Designing a minibinder against immunity protein 53 of Actinoplanes xinjiangensis

A tyrosine in a loop, flanked by a methionine and a serine, is the most distinctive residue of the site considered here. It belongs to immunity protein 53 of a polymorphic toxin system from Actinoplanes xinjiangensis, and the binder is a helical protein of 65 residues. All structures and outcomes described here are computed, not measured.

Target sequence, possibly a single domain of the protein: MRYLIFFETPDGGWRVPRQTLMTRLSTDWPGATLVPAAEMGVTRQRDVGWTYAEDGADIEGWSATDGSGISLEGDDDLTARFAAWYRSLVPDGITVRFSDEMYSFDVEVPAGASPGEVAELLRTS

Starting binder sequence: MTREEAMEILRETPLFQSLPPQQFRMVREAGIVEEFLARYGYDELPDEVRELARQIFNNIAARLQ

Predicted complex (target, then binder):
Amino acid sequence: MRYLIFFETPDGGWRVPRQTLMTRLSTDWPGATLVPAAEMGVTRQRDVGWTYAEDGADIEGWSATDGSGISLEGDDDLTARFAAWYRSLVPDGITVRFSDEMYSFDVEVPAGASPGEVAELLRTS
Amino acid sequence: MTREEAMEILRETPLFQSLPPQQFRMVREAGIVEEFLARYGYDELPDEVRELARQIFNNIAARLQ
Repeated sequence: MRYLIFFETPDGGWRVPRQTLMTRLSTDWPGATLVPAAEMGVTRQRDVGWTYAEDGADIEGWSATDGSGISLEGDDDLTARFAAWYRSLVPDGITVRFSDEMYSFDVEVPAGASPGEVAELLRTS
Repeated sequence: MTREEAMEILRETPLFQSLPPQQFRMVREAGIVEEFLARYGYDELPDEVRELARQIFNNIAARLQ
């Protein structure tokens, strides 16, 4: 199951800068491995890709080219932790949504949400 | 066909090659599920893939209300 964490802003509105995402990945997730840019392809909607592993769990993530969200696929606990982390990169006043790729649930991630709070959103969906 | 195989096919369709804002526009512009499936070529895909696409349409449409 893939999960989506995304937000909407008006045309020309705020977006997560690519360099901010890459810097925060390396700082906040030591050991995350970047997918080479050539493998992401310029014609795809994916910009930055990464993998991360911890204690036998793993996850893959990628960012949207326009900086409006990320996709996650892997361990549910790691999913919740990365979703809360991504929320923290987005200004508090911007509504951030959390959904699966089938849109079987679609919920808001509150500003300042902890990984535990996001895990509860995932569990109750 | 397994659900996993159907999902792999679905991920290569125009819906999943789009970002969520564009996905919402695709559903809004189609209006009803039959128009959505026909417009984006899902009627030509295996039954399992078409049924998953129908589920996504319905879920997005419910969100947009």

The tyrosine is the target's Y103, and in the starting model it meets Q23 and F24 from the binder's second helix and N59 and I60 from the fourth. Its neighbor M102 lies against the binder's M7, L52, Q55 and I56. Nearby, the target's E101 forms a salt bridge with binder R11, and its D106 forms another with binder R63. Each new design is made from, and compared with, the best one so far, called the working design.

The first design, F16Y+N59R, is predicted to be strongly deleterious. Binder F16, in a loop, originally rests against the target's E101, while N59 hydrogen bonds to the target backbone at M102 and Y103. With the substitutions, no reliable placement of the binder emerges. A long arginine may be unable to reproduce the close backbone bonding of asparagine, but the hydroxyl added at position 16 could also be responsible.

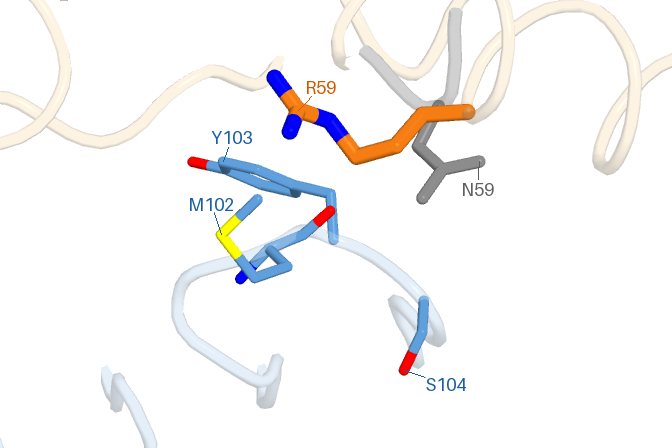
N59R beside target residues M102, Y103 and S104, with the old side chain in gray, the new one in orange and the target's residues in blue. Only one of the repeated predictions is pictured each time, with dashes for its possible hydrogen bonds; the discussion ignores those that don't recur across predictions.

P20V+F24A, in the second helix, is also predicted to be strongly deleterious. Valine keeps the proline's contacts with the target's L4 and F6 and adds Y103, but alanine reaches none of the phenylalanine's partners, F6, E8 and Y103. Binder R63 also loses its salt bridge to target D106. Removing a ring from between aromatic neighbors is a plausible cause, although the proline may matter too.

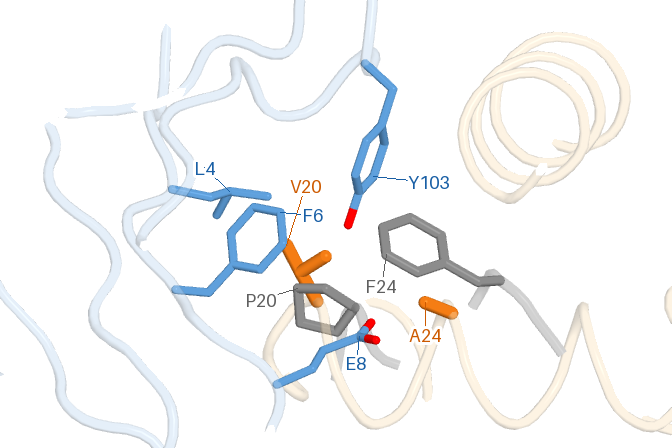
P20V and F24A with target residues L4, F6, E8 and Y103.

For R3H+R11G, in the first helix, the prediction is deleterious. Binder R3 only grazes the target's M102, and histidine makes no lasting contact. R11 has more to lose: glycine gives up the salt bridge to target E101 and most of the contact with target R2. That loss is the likelier explanation, though the pair does not isolate it.

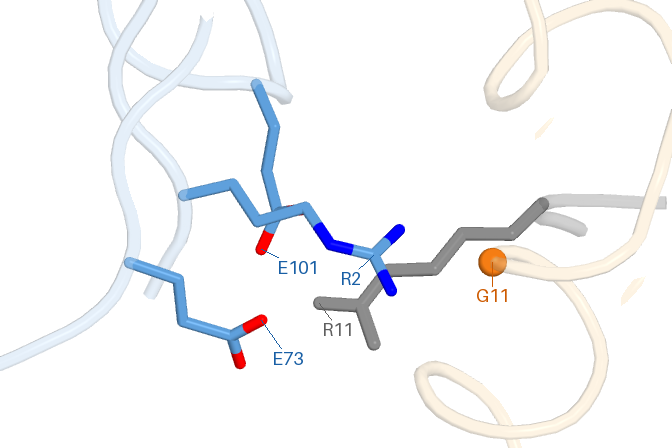
R11G with target residues R2, E73 and E101.

Q55E is predicted to be beneficial and becomes the working design. Both glutamine and glutamate lie against the target's M102 from the fourth helix, so the contacts do not explain the gain. The substitution adds a negative charge while preserving the shape of the side chain, and all later designs inherit it.

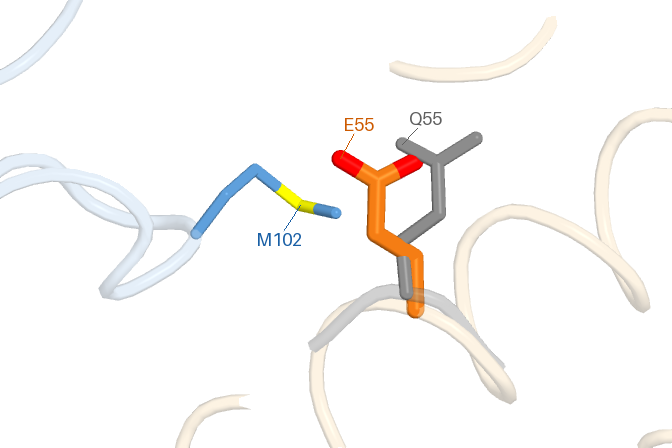
Q55E next to target residue M102.

R11A+F24W is predicted to be strongly deleterious. Tryptophan retains the contacts with target F6, E8 and Y103 and adds a hydrogen bond to Y103. Alanine, however, loses the salt bridge to E101, and the binder shifts so that its backbone at position 11 bonds to target R46. Either the missing charge or the larger ring could drive this movement.

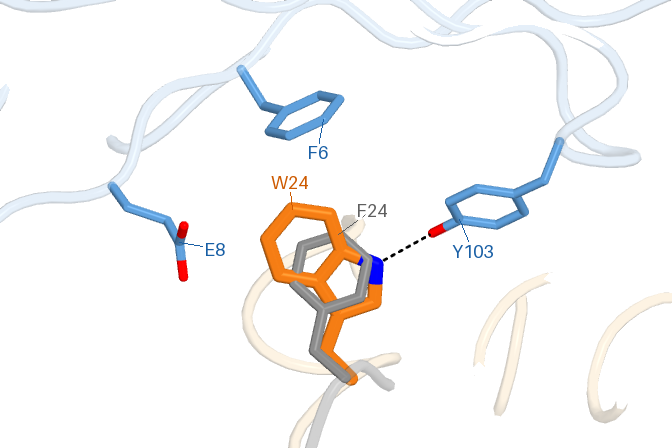
F24W among target residues F6, E8 and Y103.

The loop substitution Q17E is predicted to be deleterious. Binder Q17 brushes the target's T43 and Q45, whereas E17 settles against T43 and forms a backbone hydrogen bond to it. Meanwhile, binder L19 loses touch with target Q45. The contacts give no clear reason for the decline, and they show that an added hydrogen bond need not improve a design.

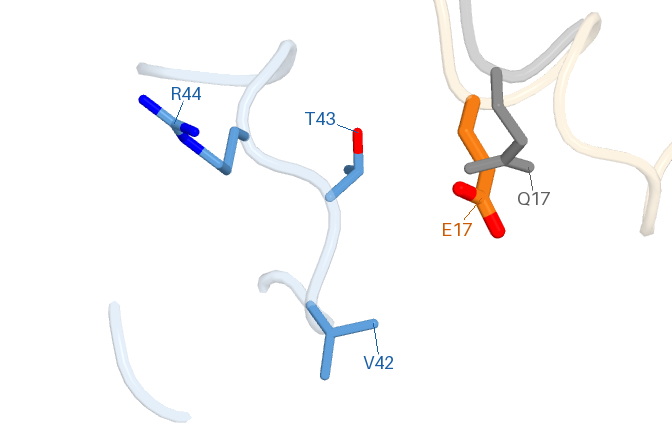
Q17E near target residues V42, T43 and R44.

L19P, in the same loop, is predicted to be neutral and is not retained. Leucine touches the target's Q45 and A64; proline touches A64 and D66, and binder P21 now reaches target S68. Proline restricts the backbone and offers a smaller nonpolar surface, and here it seems to exchange one set of contacts for another of similar value.

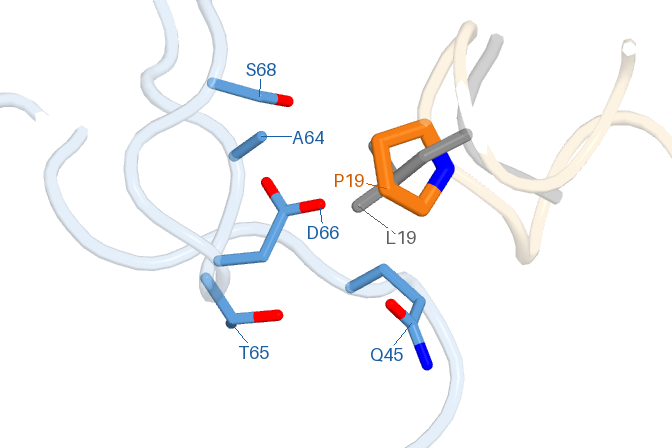
L19P with target residues Q45, A64, D66 and S68.

A strongly deleterious outcome is predicted for E12M+L52N, and the binder finds no dependable position on the target. Binder E12 has no stable partner in the working design, but L52 lies against the target's M102. Asparagine is a polar, shorter substitute for a leucine beside a methionine, which makes it the more obvious suspect, although the methionine at position 12 cannot be cleared.

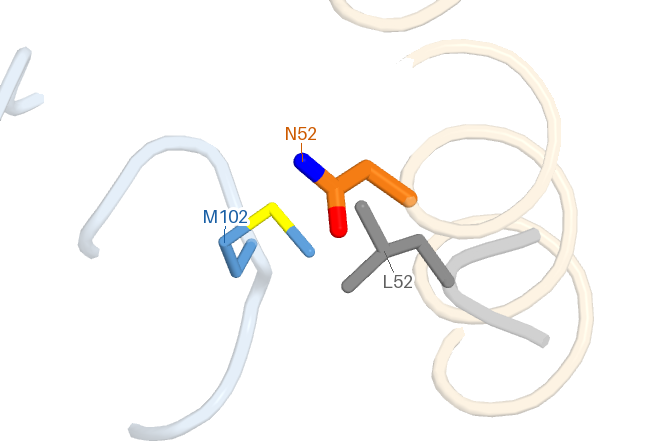
L52N beside target residue M102.

F24M+L52V is predicted to be deleterious. Methionine still meets the target's F6 and Y103 but no longer E8, valine still meets M102, and binder I56 loses its contact with Y103. Both substitutions preserve nonpolar character, which may limit the damage, yet a flexible chain and a short branched one probably fit less closely than the residues they replace.

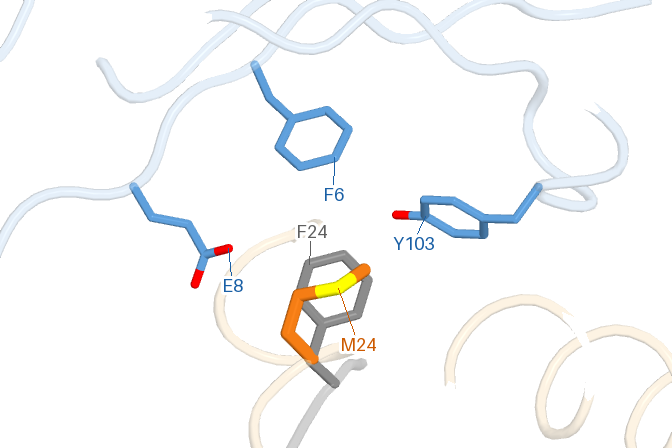
F24M with target residues F6, E8 and Y103.

On its own, R11E is predicted to be strongly deleterious. Arginine pairs with the target's E101 despite lying close to the positively charged R2. Glutamate loses both the salt bridge and the contact with R2, and it places a negative charge near E101. Attraction has apparently become repulsion, and this time the effect belongs to position 11 alone.

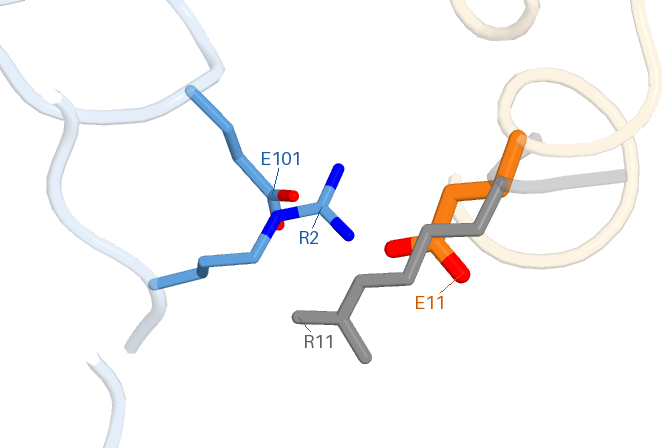
R11E with target residues R2 and E101.

R11H+I56P is likewise predicted to be strongly deleterious, leaving the binding geometry unresolved. Histidine is shorter than arginine and mostly uncharged, so it is a poor candidate for the salt bridge to target E101. Proline replaces an isoleucine that touches target M102 and Y103, and it removes a backbone hydrogen bond donor within the fourth helix. Either substitution could be enough.

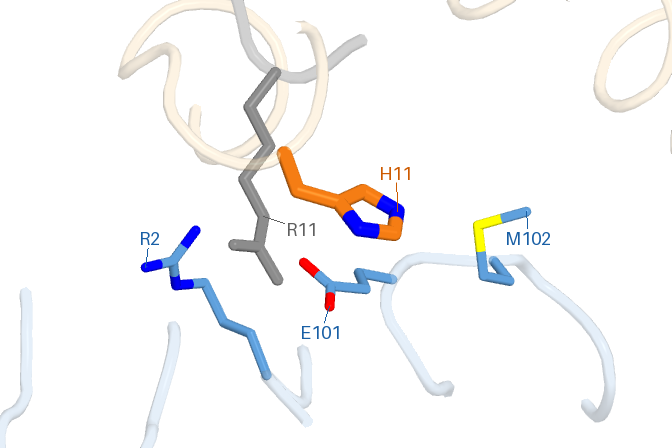
R11H near target residues R2, E101 and M102.

With M7R+L52F, the prediction is again strongly deleterious. Binder M7, in the first helix, lies against the target's E101 and M102, whereas arginine makes only glancing contact with E101 and forms no salt bridge. Phenylalanine at position 52 still touches M102, but the binder as a whole moves. Larger side chains around this methionine may disturb the fit, though their separate effects are unknown.

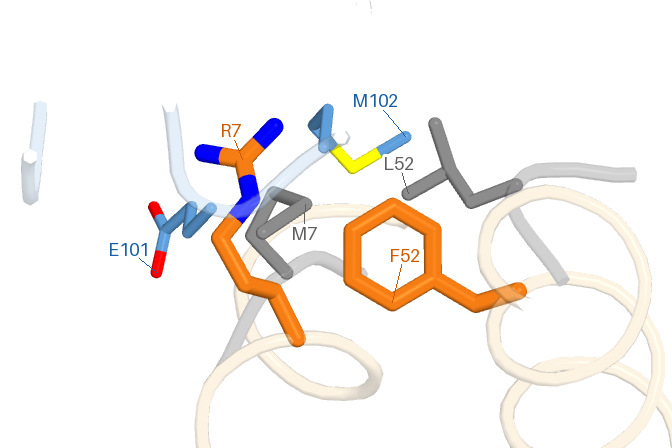
M7R and L52F with target residues E101 and M102.

R11D is predicted to be strongly deleterious. Aspartate does form a salt bridge with the target's R2, but it also sits near the like charge of E101. Binder M7 loses its contact with target M102, and binder F16 loses E101. Together with R11E, this suggests that complementing E101 matters more than complementing R2.

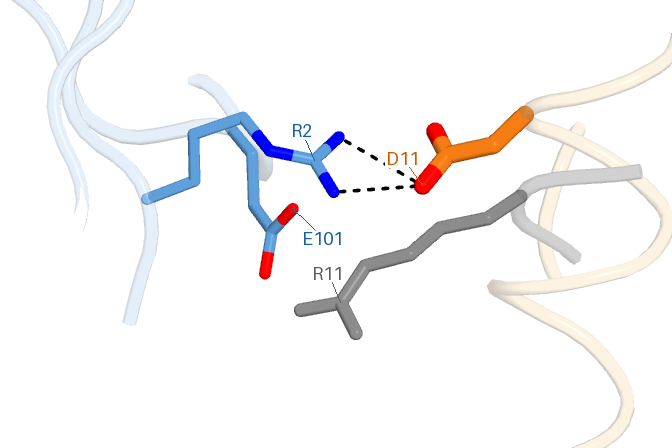
R11D with target residues R2 and E101.

Q17R+L19K is predicted to be deleterious. Arginine, like glutamine, only skims the target's T43 and Q45. Lysine keeps the leucine's contacts with Q45 and A64, adds D66 and hydrogen bonds to Q45, while binder E12 gains a salt bridge to target R44. These gains do not explain the outcome; one possibility is the cost of confining long, charged side chains at the interface.

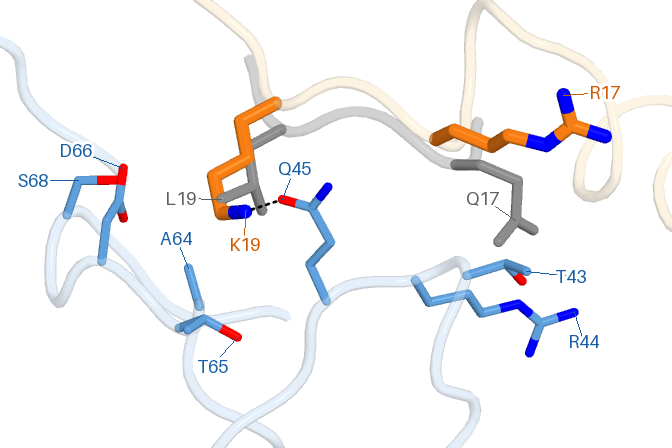
Q17R and L19K with target residues including T43, R44, Q45, A64 and D66.

The pair E12I+F24S is predicted to be strongly deleterious. Position 12 has no lasting target contact before or after. Serine at position 24 gives up the target's F6 and Y103 and hardly reaches E8, and the binder's L52 and I56 lose M102 and Y103, respectively. As with alanine, a small residue seems unable to stand in for the ring, although this substitution also has a companion.

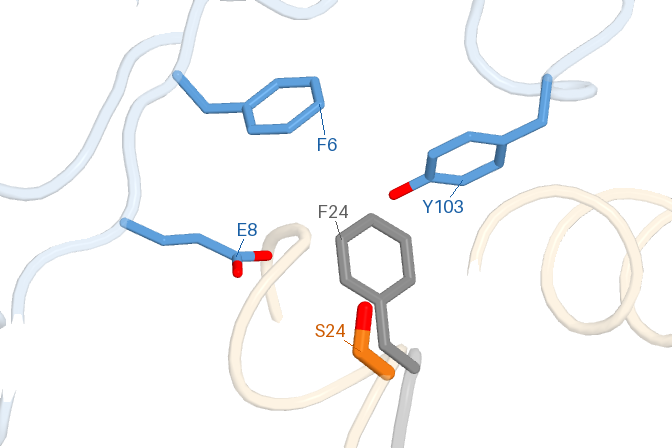
F24S with target residues F6, E8 and Y103.

For R11W+F16T, the predicted effect is strongly deleterious. Tryptophan lies against the target's R2 and R46 and bonds to R46 through its backbone, while threonine makes only faint contact with R46. Both positions thus abandon target E101. A new salt bridge from the binder's E8 to target R2 evidently does not compensate, and the blame cannot be divided between the substitutions.

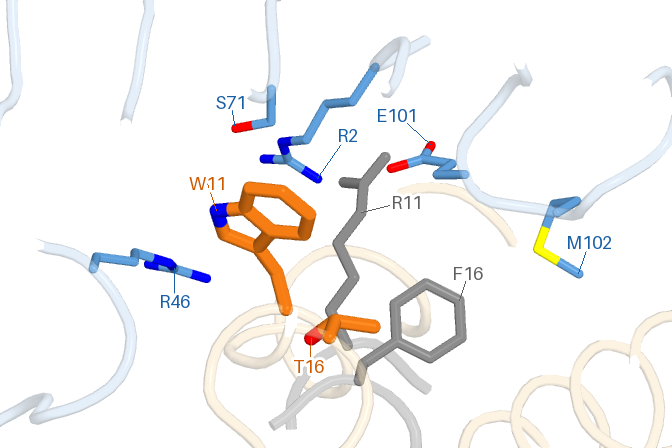
R11W and F16T with target residues including R2, R46, E101 and M102.

R63Y, near the end of the fourth helix, is predicted to be strongly deleterious. Arginine forms a salt bridge with the target's D106, even with target R97 close by, whereas tyrosine finds no stable partner. The binder shifts, and its F24 separates from target F6 and E8. This single substitution suggests that the charge pair helps hold the rest of the interface in register.

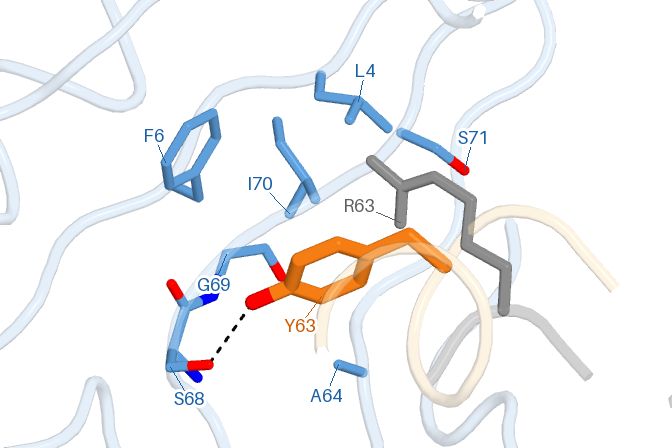
R63Y, with the old binder laid onto the new pose, near target residues including L4, F6, A64 and S68.

L19P+R50K is predicted to be beneficial, and both substitutions enter the working design. Proline keeps the leucine's contacts with the target's Q45 and A64 and adds D66, while binder P21 reaches target S68 and binder R63 reaches Y103. Neither residue at position 50, in the fourth helix, has a lasting target contact. Because L19P alone is predicted to be neutral, the gain appears to need R50K, by itself or with the proline, for reasons the contacts leave unclear.

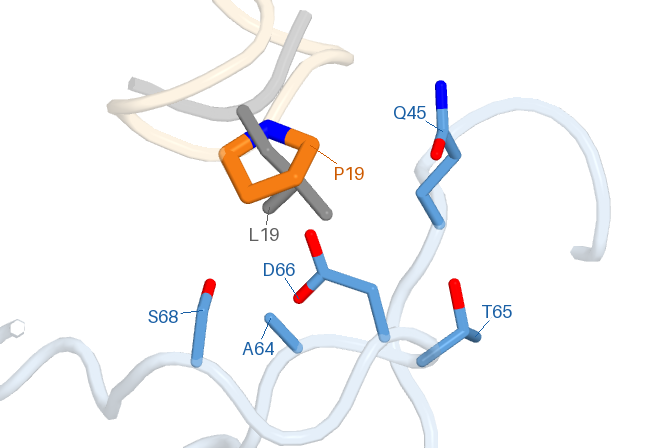
L19P with target residues Q45, A64, T65, D66 and S68.

A38E+I56V is predicted to be beneficial as well, and the pair is retained. Position 38, in the third helix, stays clear of the target. Valine, a slightly smaller nonpolar residue, keeps the isoleucine's contact with target M102 but loses Y103. Elsewhere, binder Q17 gains hydrogen bonds to the target's T43 and the backbone of R44. A subtle resettling of the binder may account for the gain, but neither substitution can be credited alone.

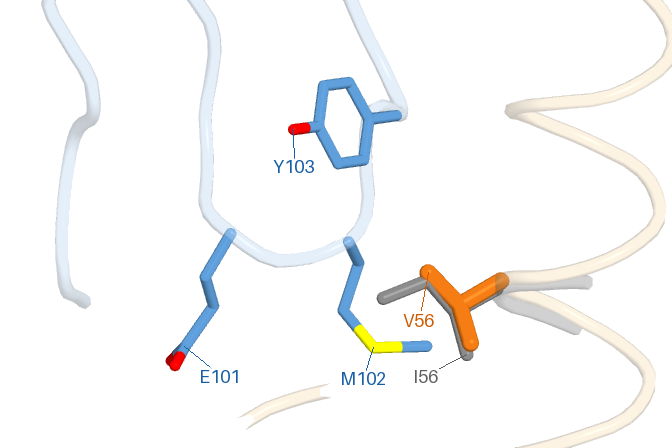
I56V with target residues E101, M102 and Y103.

The best design therefore combines L19P+A38E+R50K+Q55E+I56V. It is predicted to be far better than the starting binder, and its interface is modelled with confidence.

Final binder sequence: MTREEAMEILRETPLFQSPPPQQFRMVREAGIVEEFLERYGYDELPDEVKELAREVFNNIAARLQ

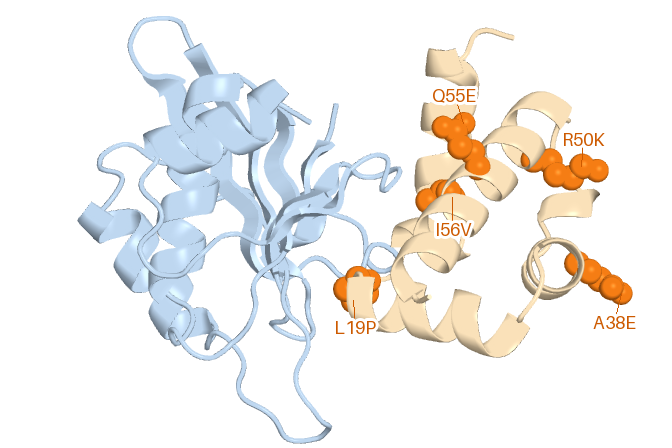
The whole final complex, with the target in pale blue, the binder in pale orange and the side chains that differ from the start as orange spheres.

Against this target, the predictions favor a binder that surrounds M102 and Y103 and places a positive charge on either side. The firmest evidence, from single substitutions, supports arginine at binder position 11, facing target E101, and at position 63, facing target D106. Acidic residues at 11 and tyrosine at 63 are to be avoided, even though each arginine has a positively charged target residue nearby.

Between these salt bridges, the predictions favor phenylalanine at binder position 24 against target F6, E8 and Y103, and moderately sized nonpolar residues, M7, L52 and V56, around target M102, with glutamate preferred to glutamine at position 55. Binder F16 against target E101, and N59 bonded to the target backbone at M102, are also worth preserving. Apart from position 55, this guidance rests on paired substitutions and is less certain, as are the warnings against small residues at 24, polar or bulky ones at 52 and proline at 56.

In the binder's loop, the predictions favor neutral glutamine at position 17, facing target T43, R44 and Q45, and they accept proline at 19, beside target A64 and D66. Designs that put charges at these positions fare worse despite new hydrogen bonds, so an extra contact is not sufficient reason to keep a substitution.